The target is an aminoglycoside phosphotransferase (APT) family kinase protein from Actinomycetes.

Target sequence: MAELVRELHDLTAASALAGSREVVCHNDLASRNTVYRDSGDGSYLPVAFIDWDLAGPGSRIHDVAYLCWQFVIGDPDRPDPITAGKQLRLICDAYGLSERTDLLPAIMACQDRNWRQIEASANAGDEVSQRLRDLGAVRTGQATYQWTATHQHEIERVLG

Starting nanobody binder, numbered sequentially along the chain: QVQLQESGGGLVQPGGSLRLSCAASGDDVLFPIMGWYRQSPGKQRELVATITFNGFEKHVYSVKGRFTISRENAKNAWYLQMNSLKPEDTGVYYCHAVDFRRERSWGQGTQVTVSS

Predicted structure:
Amino acid sequence: MAELVRELHDLTAASALAGSREVVCHNDLASRNTVYRDSGDGSYLPVAFIDWDLAGPGSRIHDVAYLCWQFVIGDPDRPDPITAGKQLRLICDAYGLSERTDLLPAIMACQDRNWRQIEASANAGDEVSQRLRDLGAVRTGQATYQWTATHQHEIERVLG
Amino acid sequence: QVQLQESGGGLVQPGGSLRLSCAASGDDVLFPIMGWYRQSPGKQRELVATITFNGFEKHVYSVKGRFTISRENAKNAWYLQMNSLKPEDTGVYYCHAVDFRRERSWGQGTQVTVSS
Repeated sequence: MAELVRELHDLTAASALAGSREVVCHNDLASRNTVYRDSGDGSYLPVAFIDWDLAGPGSRIHDVAYLCWQFVIGDPDRPDPITAGKQLRLICDAYGLSERTDLLPAIMACQDRNWRQIEASANAGDEVSQRLRDLGAVRTGQATYQWTATHQHEIERVLG
Repeated sequence: QVQLQESGGGLVQPGGSLRLSCAASGDDVLFPIMGWYRQSPGKQRELVATITFNGFEKHVYSVKGRFTISRENAKNAWYLQMNSLKPEDTGVYYCHAVDFRRERSWGQGTQVTVSS
């Protein structure tokens, strides 16, 4: 998955689609937006991404942070900070991200933007967002943000 | 190195049930997709079901409604609940995982036998 994101970023780098930015970011990298294909050897592998509706010019680290949020830190069953740092390193190594200083800030920006967007949409009358808020999505997002901020240095020591 | 270990296979009568388990070794392993494959005698290995880290499931048509895949991310484990078993479900069942580099890991297999 992360290796596929790197290939797509490299294809868009310095293209007209990236404009003055580093690459084209997908901005919605989740398992539901991934196409999987059964190969001839009987295995099931990710081969493409879909739902590029949010795609636009951006930095490589924004999509990497989105993956890290979705697959490591955003889950309520998230690991302890040392294990989280090792798992972030696995994603960064698979992508080939060498500059990691801004990764945790970028993850926290994803967390903050997400719960604020849910709250704003619910306040504007969106029924799906109101249901998400009623199920605790805003409170969970805020708690996950606070956890990440509290453990940032411990995670960063393991991340590298 | 990642190692996958299946358990829960055995002999069962038609209409019976079994629950397969797969455990991945290591606390820092992370798989965006996990699954179960099976190999019947004289046939190629085939996909049975997959589940993503976020819980999105796919099942092949022949087992839809009878088998359920599930996961416990905190334990690095995933499961196959097999109900209403038929003789054609007989085979070796393998757990399978794909990492963020698209590298695949396979278990050793567990035998499931459905016999009258």

All structures and outcomes described here are computed predictions that have not been tested experimentally.

With L30P/F53M in place, the binder appears to underperform the starting sequence in predicted binding. The edits put proline in CDR1 and exchange an aromatic ring for a flexible side chain in CDR2. Neither sequence is placed reliably on the target, so contacts cannot explain the loss. The starting design remains the parent sequence.

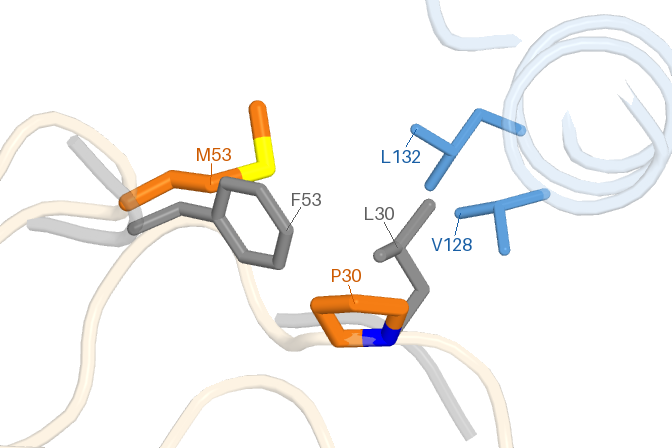
L30P/F53M near target Val128 and Leu132, with the old binder laid onto the new pose, old side chains in gray, new ones in orange and target residues in blue. Each close-up shows one of several predicted models, with close polar atoms joined by dashes; the text counts only contacts that most of the models share.

For F100L, in CDR3, the predicted consequence is a loss in binding. Leucine keeps the position hydrophobic but is smaller than phenylalanine and lacks its ring. The binding geometry is again uncertain before and after the edit, which is not kept.

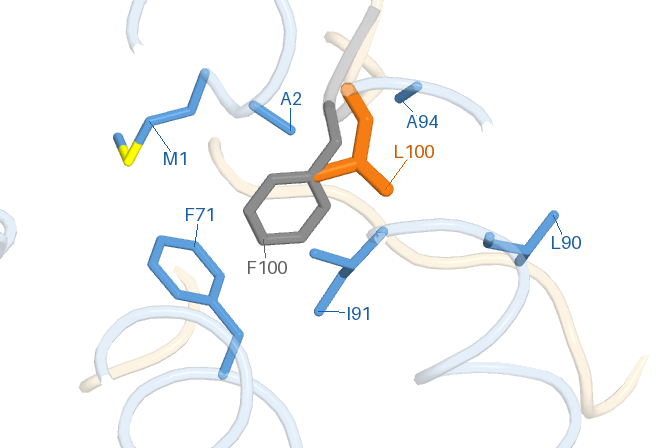
F100L with target Met1, Ala2, Phe71, Leu90, Ile91 and Ala94.

With T50M/N54Q, the binder is expected to bind far more tightly than the parent sequence. Both edits lie in CDR2, and the complex now has a well-defined geometry. Binder Met50 rests against target Tyr36, while binder Gln54 hydrogen-bonds to target Ser31 and packs against it and Phe71. The longer side chains may reach surfaces that threonine and asparagine cannot, although their contributions are not separated. This mutant becomes the parent sequence.

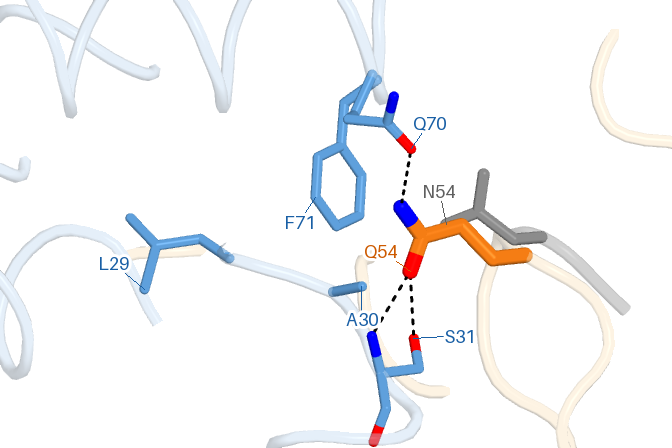
N54Q with target Leu29, Ala30, Ser31, Gln70 and Phe71.

The predicted affinity of Q54N/D99G/R101N trails that of the parent sequence by a wide margin. In the parent, binder Gln54 engages target Ser31 and Phe71. In CDR3, Asp99 grazes target Met1, and Arg101 hydrogen-bonds to the backbone of target Asp93 and contacts Ala94. The mutant has no dependable placement. Shortening residue 54 may undo part of the preceding gain, but a more flexible CDR3 or the missing arginine could also be responsible. The edits are discarded.

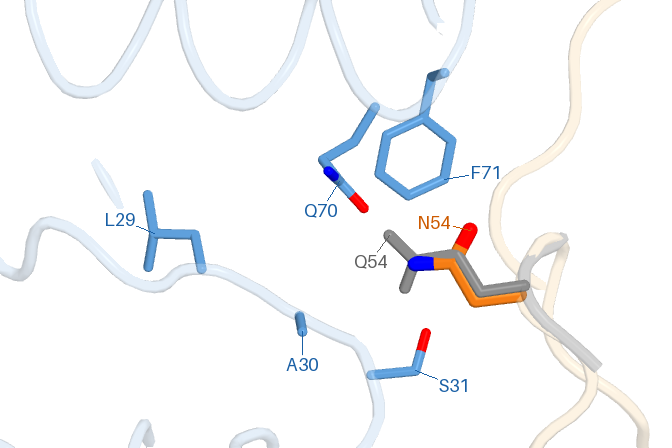
Q54N with target Leu29, Ala30, Ser31, Gln70 and Phe71.

M50Q/R102H/R104Y greatly weakens the modelled interaction. The parent's Met50 covers target Tyr36, and its two CDR3 arginines pair with acidic residues: Arg102 with target Glu3 and Glu7, and Arg104 with target Asp41. Arg104 also hydrogen-bonds to target Ser39 and Ser43 in the same loop. The mutant makes a hydrophobic contact residue polar, gives up both arginines and no longer settles in a defined orientation. No single edit can be blamed, and none is retained.

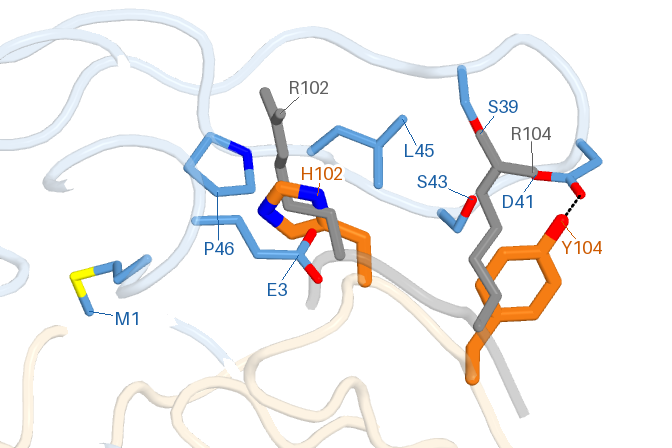
R102H/R104Y with target Glu3, Ser39, Asp41, Ser43, Leu45 and Pro46.

L30V/R102A appears highly detrimental to predicted binding. In the parent, CDR1 residue Leu30 lies against Gln87 and Ile91 on a target helix, and binder Arg102 contacts target Pro46 in addition to forming its salt bridges. Both replacements are shorter, and alanine can form neither a salt bridge nor a side-chain hydrogen bond. The mutant cannot be positioned with confidence, and the parent sequence stands.

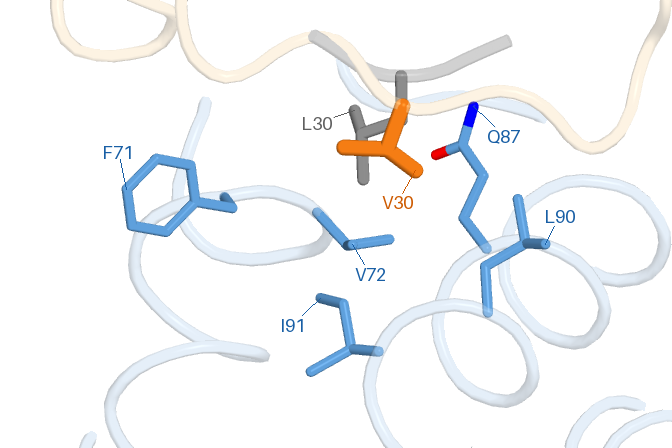
L30V with target Phe71, Val72, Gln87, Leu90 and Ile91.

With I33M in place, the binder is predicted to outbind the parent sequence. Ile33, in CDR1, contacts target Tyr36 and Pro46, whereas Met33 keeps Tyr36 and trades Pro46 for Tyr44. An unbranched side chain with a polarizable sulfur often sits well against aromatic rings, which plausibly explains the preference beside these two tyrosines. The edit is carried forward.

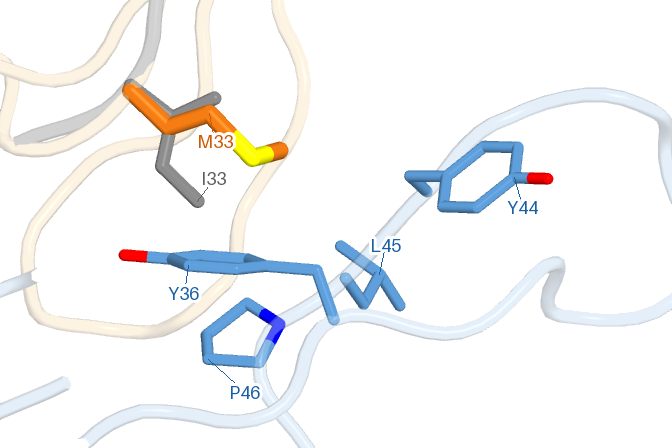
I33M with target Tyr36, Tyr44, Leu45 and Pro46.

For L30V alone, the computed consequence is a large loss in binding. Binder Leu30 touches both Gln87 and Ile91 of the target, one helical turn apart, but Val30 reaches only Gln87. Valine is shorter and branches closer to the backbone, so it probably fits this surface less well. The edit is thus costly even with binder Arg102 intact, and leucine is retained.

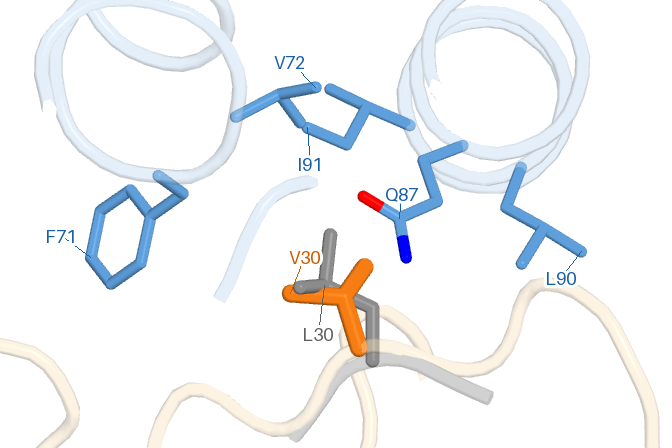
L30V as a single edit, with target Phe71, Val72, Gln87, Leu90 and Ile91.

The affinity predicted for L30I/Q54M falls far below that of the parent sequence. The mutant lacks a reliable pose in which to trace the parent's contacts, from Leu30 to the target helix and from Gln54 to target Ser31 and Phe71. Isoleucine matches leucine in size but shares valine's branching, which suggests that shape may matter at position 30. However, methionine also removes the hydrogen-bonding amide at position 54, so the cause is unresolved. Both edits are dropped.

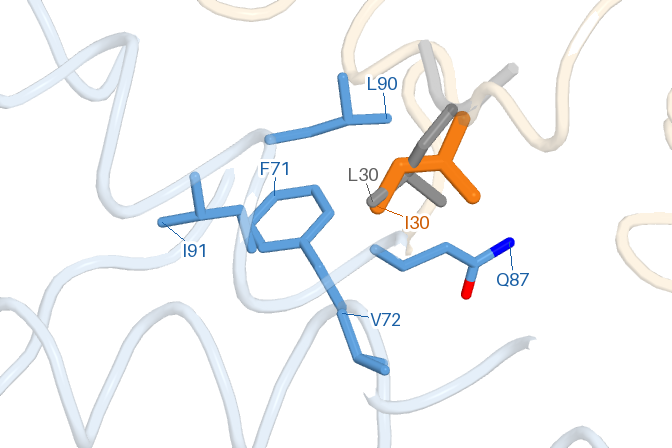
L30I with target Phe71, Val72, Gln87, Leu90 and Ile91.

F100Y sharply weakens the predicted interaction. In the parent, binder Phe100 forms backbone-to-backbone hydrogen bonds with target Met1, Ala2 and Glu3, and nestles among Met1, Ala2, Phe71 and Ile91. Tyrosine adds only a hydroxyl, yet the placement of the binder becomes uncertain. This largely nonpolar site may offer the hydroxyl neither room nor a partner. Together with the earlier loss for leucine, the result suggests a close fit to the phenyl ring, and Phe100 stays.

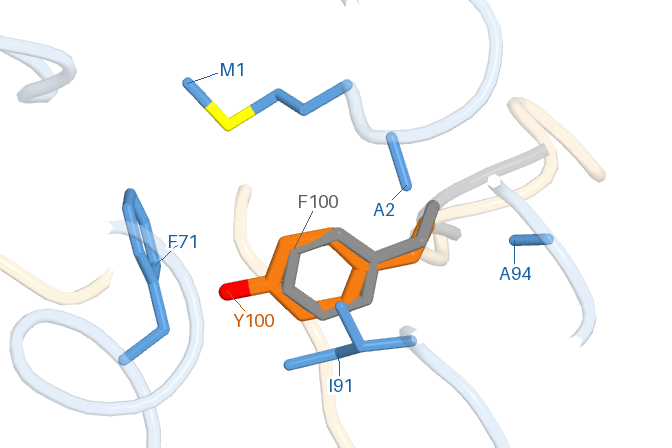
F100Y with target Met1, Ala2, Phe71, Ile91 and Ala94.

V29I/T52Q/R102T, with one edit in each CDR, appears beneficial to predicted binding. Binder Val29 only brushes target Gln87, and Ile29 adds an equally light touch on Leu90. Binder Gln52 keeps threonine's packing against target Ser31 and Tyr36, but hydrogen-bonds to the Thr34 backbone in place of Ser31. Nearby, binder Gln54 gains a hydrogen bond to target Gln70 and loses contact with Phe71.

Binder Thr102 gives up the salt bridges to target Glu3 and Glu7, keeps Pro46, and adds packing against Leu45 and a hydrogen bond to the Met1 backbone. Those salt bridges are therefore dispensable in this combination, although the gain cannot be assigned to any one edit. All three enter the parent sequence.

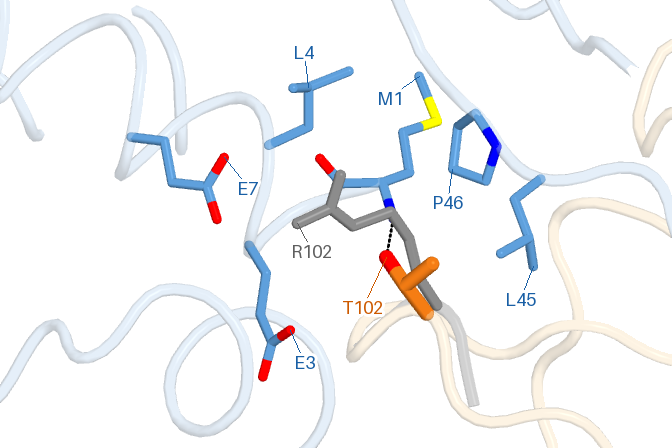
R102T with target Met1, Glu3, Leu4, Glu7, Leu45 and Pro46.

With D28Y/P32K/R101Y in place, the binder is predicted to fall far short of the parent sequence. In the parent's CDR1, Asp28 forms a salt bridge with target Arg89 and lies against Lys86 and Leu90, while Pro32 meets target Met1 and Phe71. Binder Arg101 contacts target Glu3 and Ala94. The mutant has no well-determined pose. Removing an acid beside basic residues, placing lysine at a nonpolar patch and replacing the arginine could each contribute. The parent is unchanged.

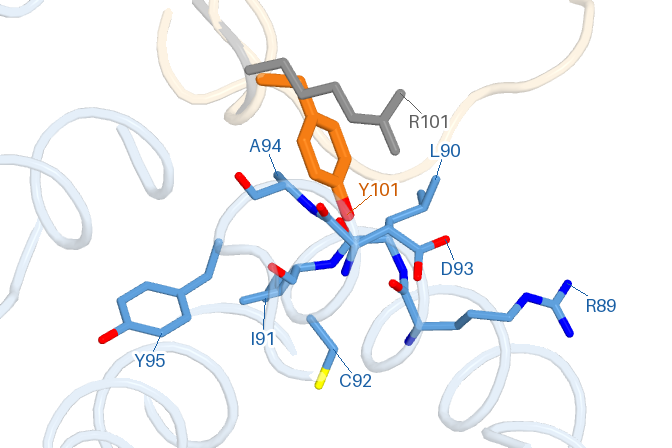
R101Y, with the mutant laid onto the earlier design's pose, beside target residues Arg89 through Tyr95.

For P32F, the modelled consequence is a large loss in binding. Binder Pro32 sits against target Met1 and Phe71, whereas the phenylalanine mutant cannot be placed reliably despite its hydrophobic side chain. Both phenylalanine and the earlier lysine are larger than proline and release its backbone constraint, so the position may need compactness, a particular CDR1 shape, or both. Proline is kept.

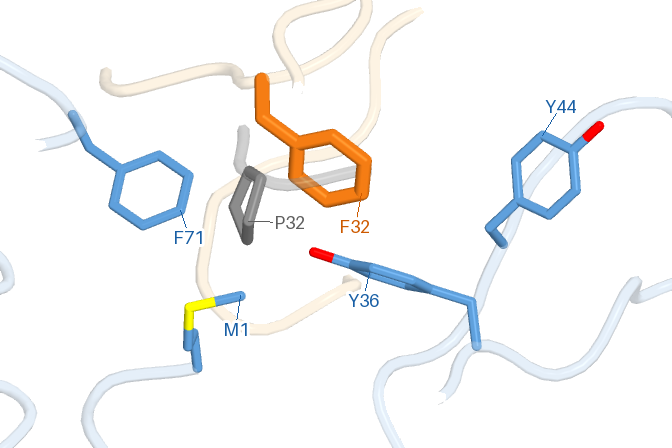
P32F with target Met1, Tyr36, Tyr44 and Phe71.

With F56E, the binder is expected to bind more tightly. Phe56, in CDR2, simply leans on target Ser31 and Arg32. Glu56 preserves those contacts and adds hydrogen bonds to Ser31 and the Arg32 backbone. Binder Gln52 also shifts its hydrogen bond from the backbone of target Thr34 to that of Ser31, and the backbone of binder Gln54 gains one to Ser31. A carboxylate probably suits this polar loop better than a phenyl ring does, although no salt bridge to Arg32 is seen. The edit joins the parent sequence.

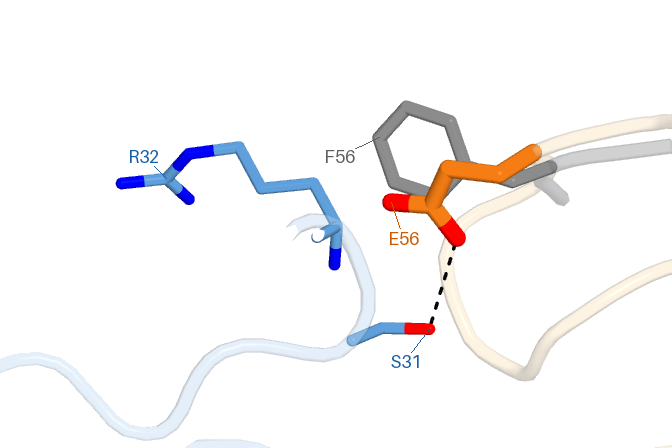
F56E with target Ser31 and Arg32.

The computed affinity of D28R/F53Y trails that of the parent sequence. Binder residue 28 contacts target Leu90 as either aspartate or arginine. Binder Tyr53 retains phenylalanine's backbone hydrogen bond to target Ser31 and its packing against Phe71, and adds a hydrogen bond to the Phe71 backbone. These contacts do not explain the loss. Repulsion between Arg28 and target Lys86 or Arg89 is possible but untested. Neither edit is kept.

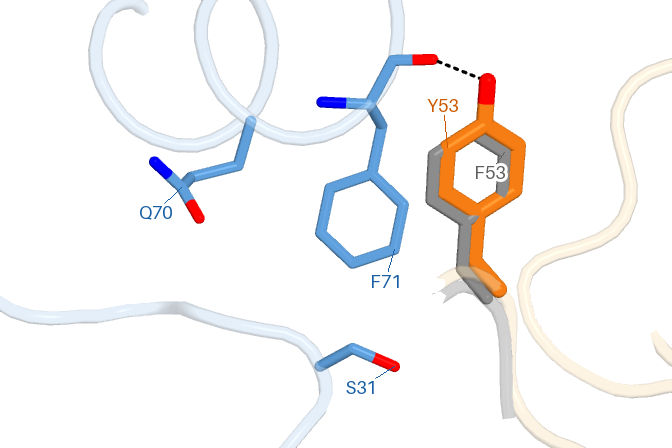
F53Y with target Ser31, Gln70 and Phe71.

The best design overall carries V29I/I33M/T50M/T52Q/N54Q/F56E/R102T. It has a confidently modelled interface and is predicted to bind far better than the starting nanobody.

Final sequence: QVQLQESGGGLVQPGGSLRLSCAASGDDILFPMMGWYRQSPGKQRELVAMIQFQGEEKHVYSVKGRFTISRENAKNAWYLQMNSLKPEDTGVYYCHAVDFRTERSWGQGTQVTVSS

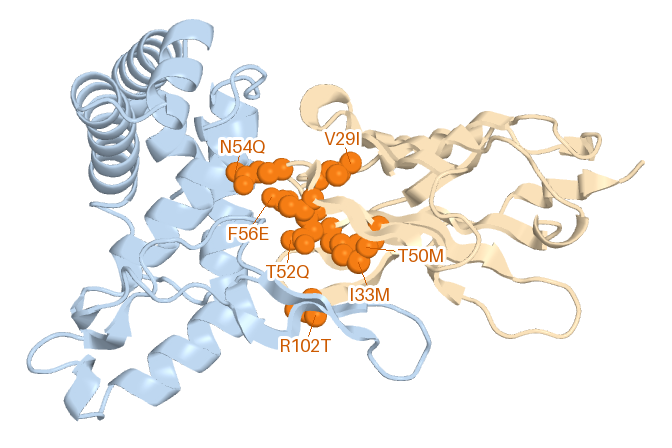
The whole final complex, with the target in pale blue, the binder in pale orange and the side chains that differ from the start as orange spheres.

The predictions favor a binder that combines closely fitted nonpolar contacts with a polar CDR2 surface. Binder Phe100 pairs with the target's N-terminal backbone and sits beside Phe71 and Ile91, Leu30 spans target Gln87 and Ile91, and the compact Pro32 meets target Met1. Flexible methionines at binder positions 33 and 50 cover target Tyr36 and Tyr44. Around target Ser31 and Arg32, long hydrogen-bonding side chains are favored: binder Gln52, Gln54 and Glu56. Binder Thr102 lies against target Leu45 and Pro46, Arg104 pairs with target Asp41, and framework residues Tyr37, Leu47 and Trp106 contact the same target loop. Among the adopted edits, only I33M and F56E are supported individually.

The predictions most clearly disfavor valine at binder position 30, phenylalanine at 32, and leucine or tyrosine at 100, showing that even conservative replacements can be costly at fitted sites. Replacing binder Asp28, Met50, Phe53, Gln54, Arg101 or Arg104 also accompanies weaker predicted binding, but that evidence comes only from combined edits.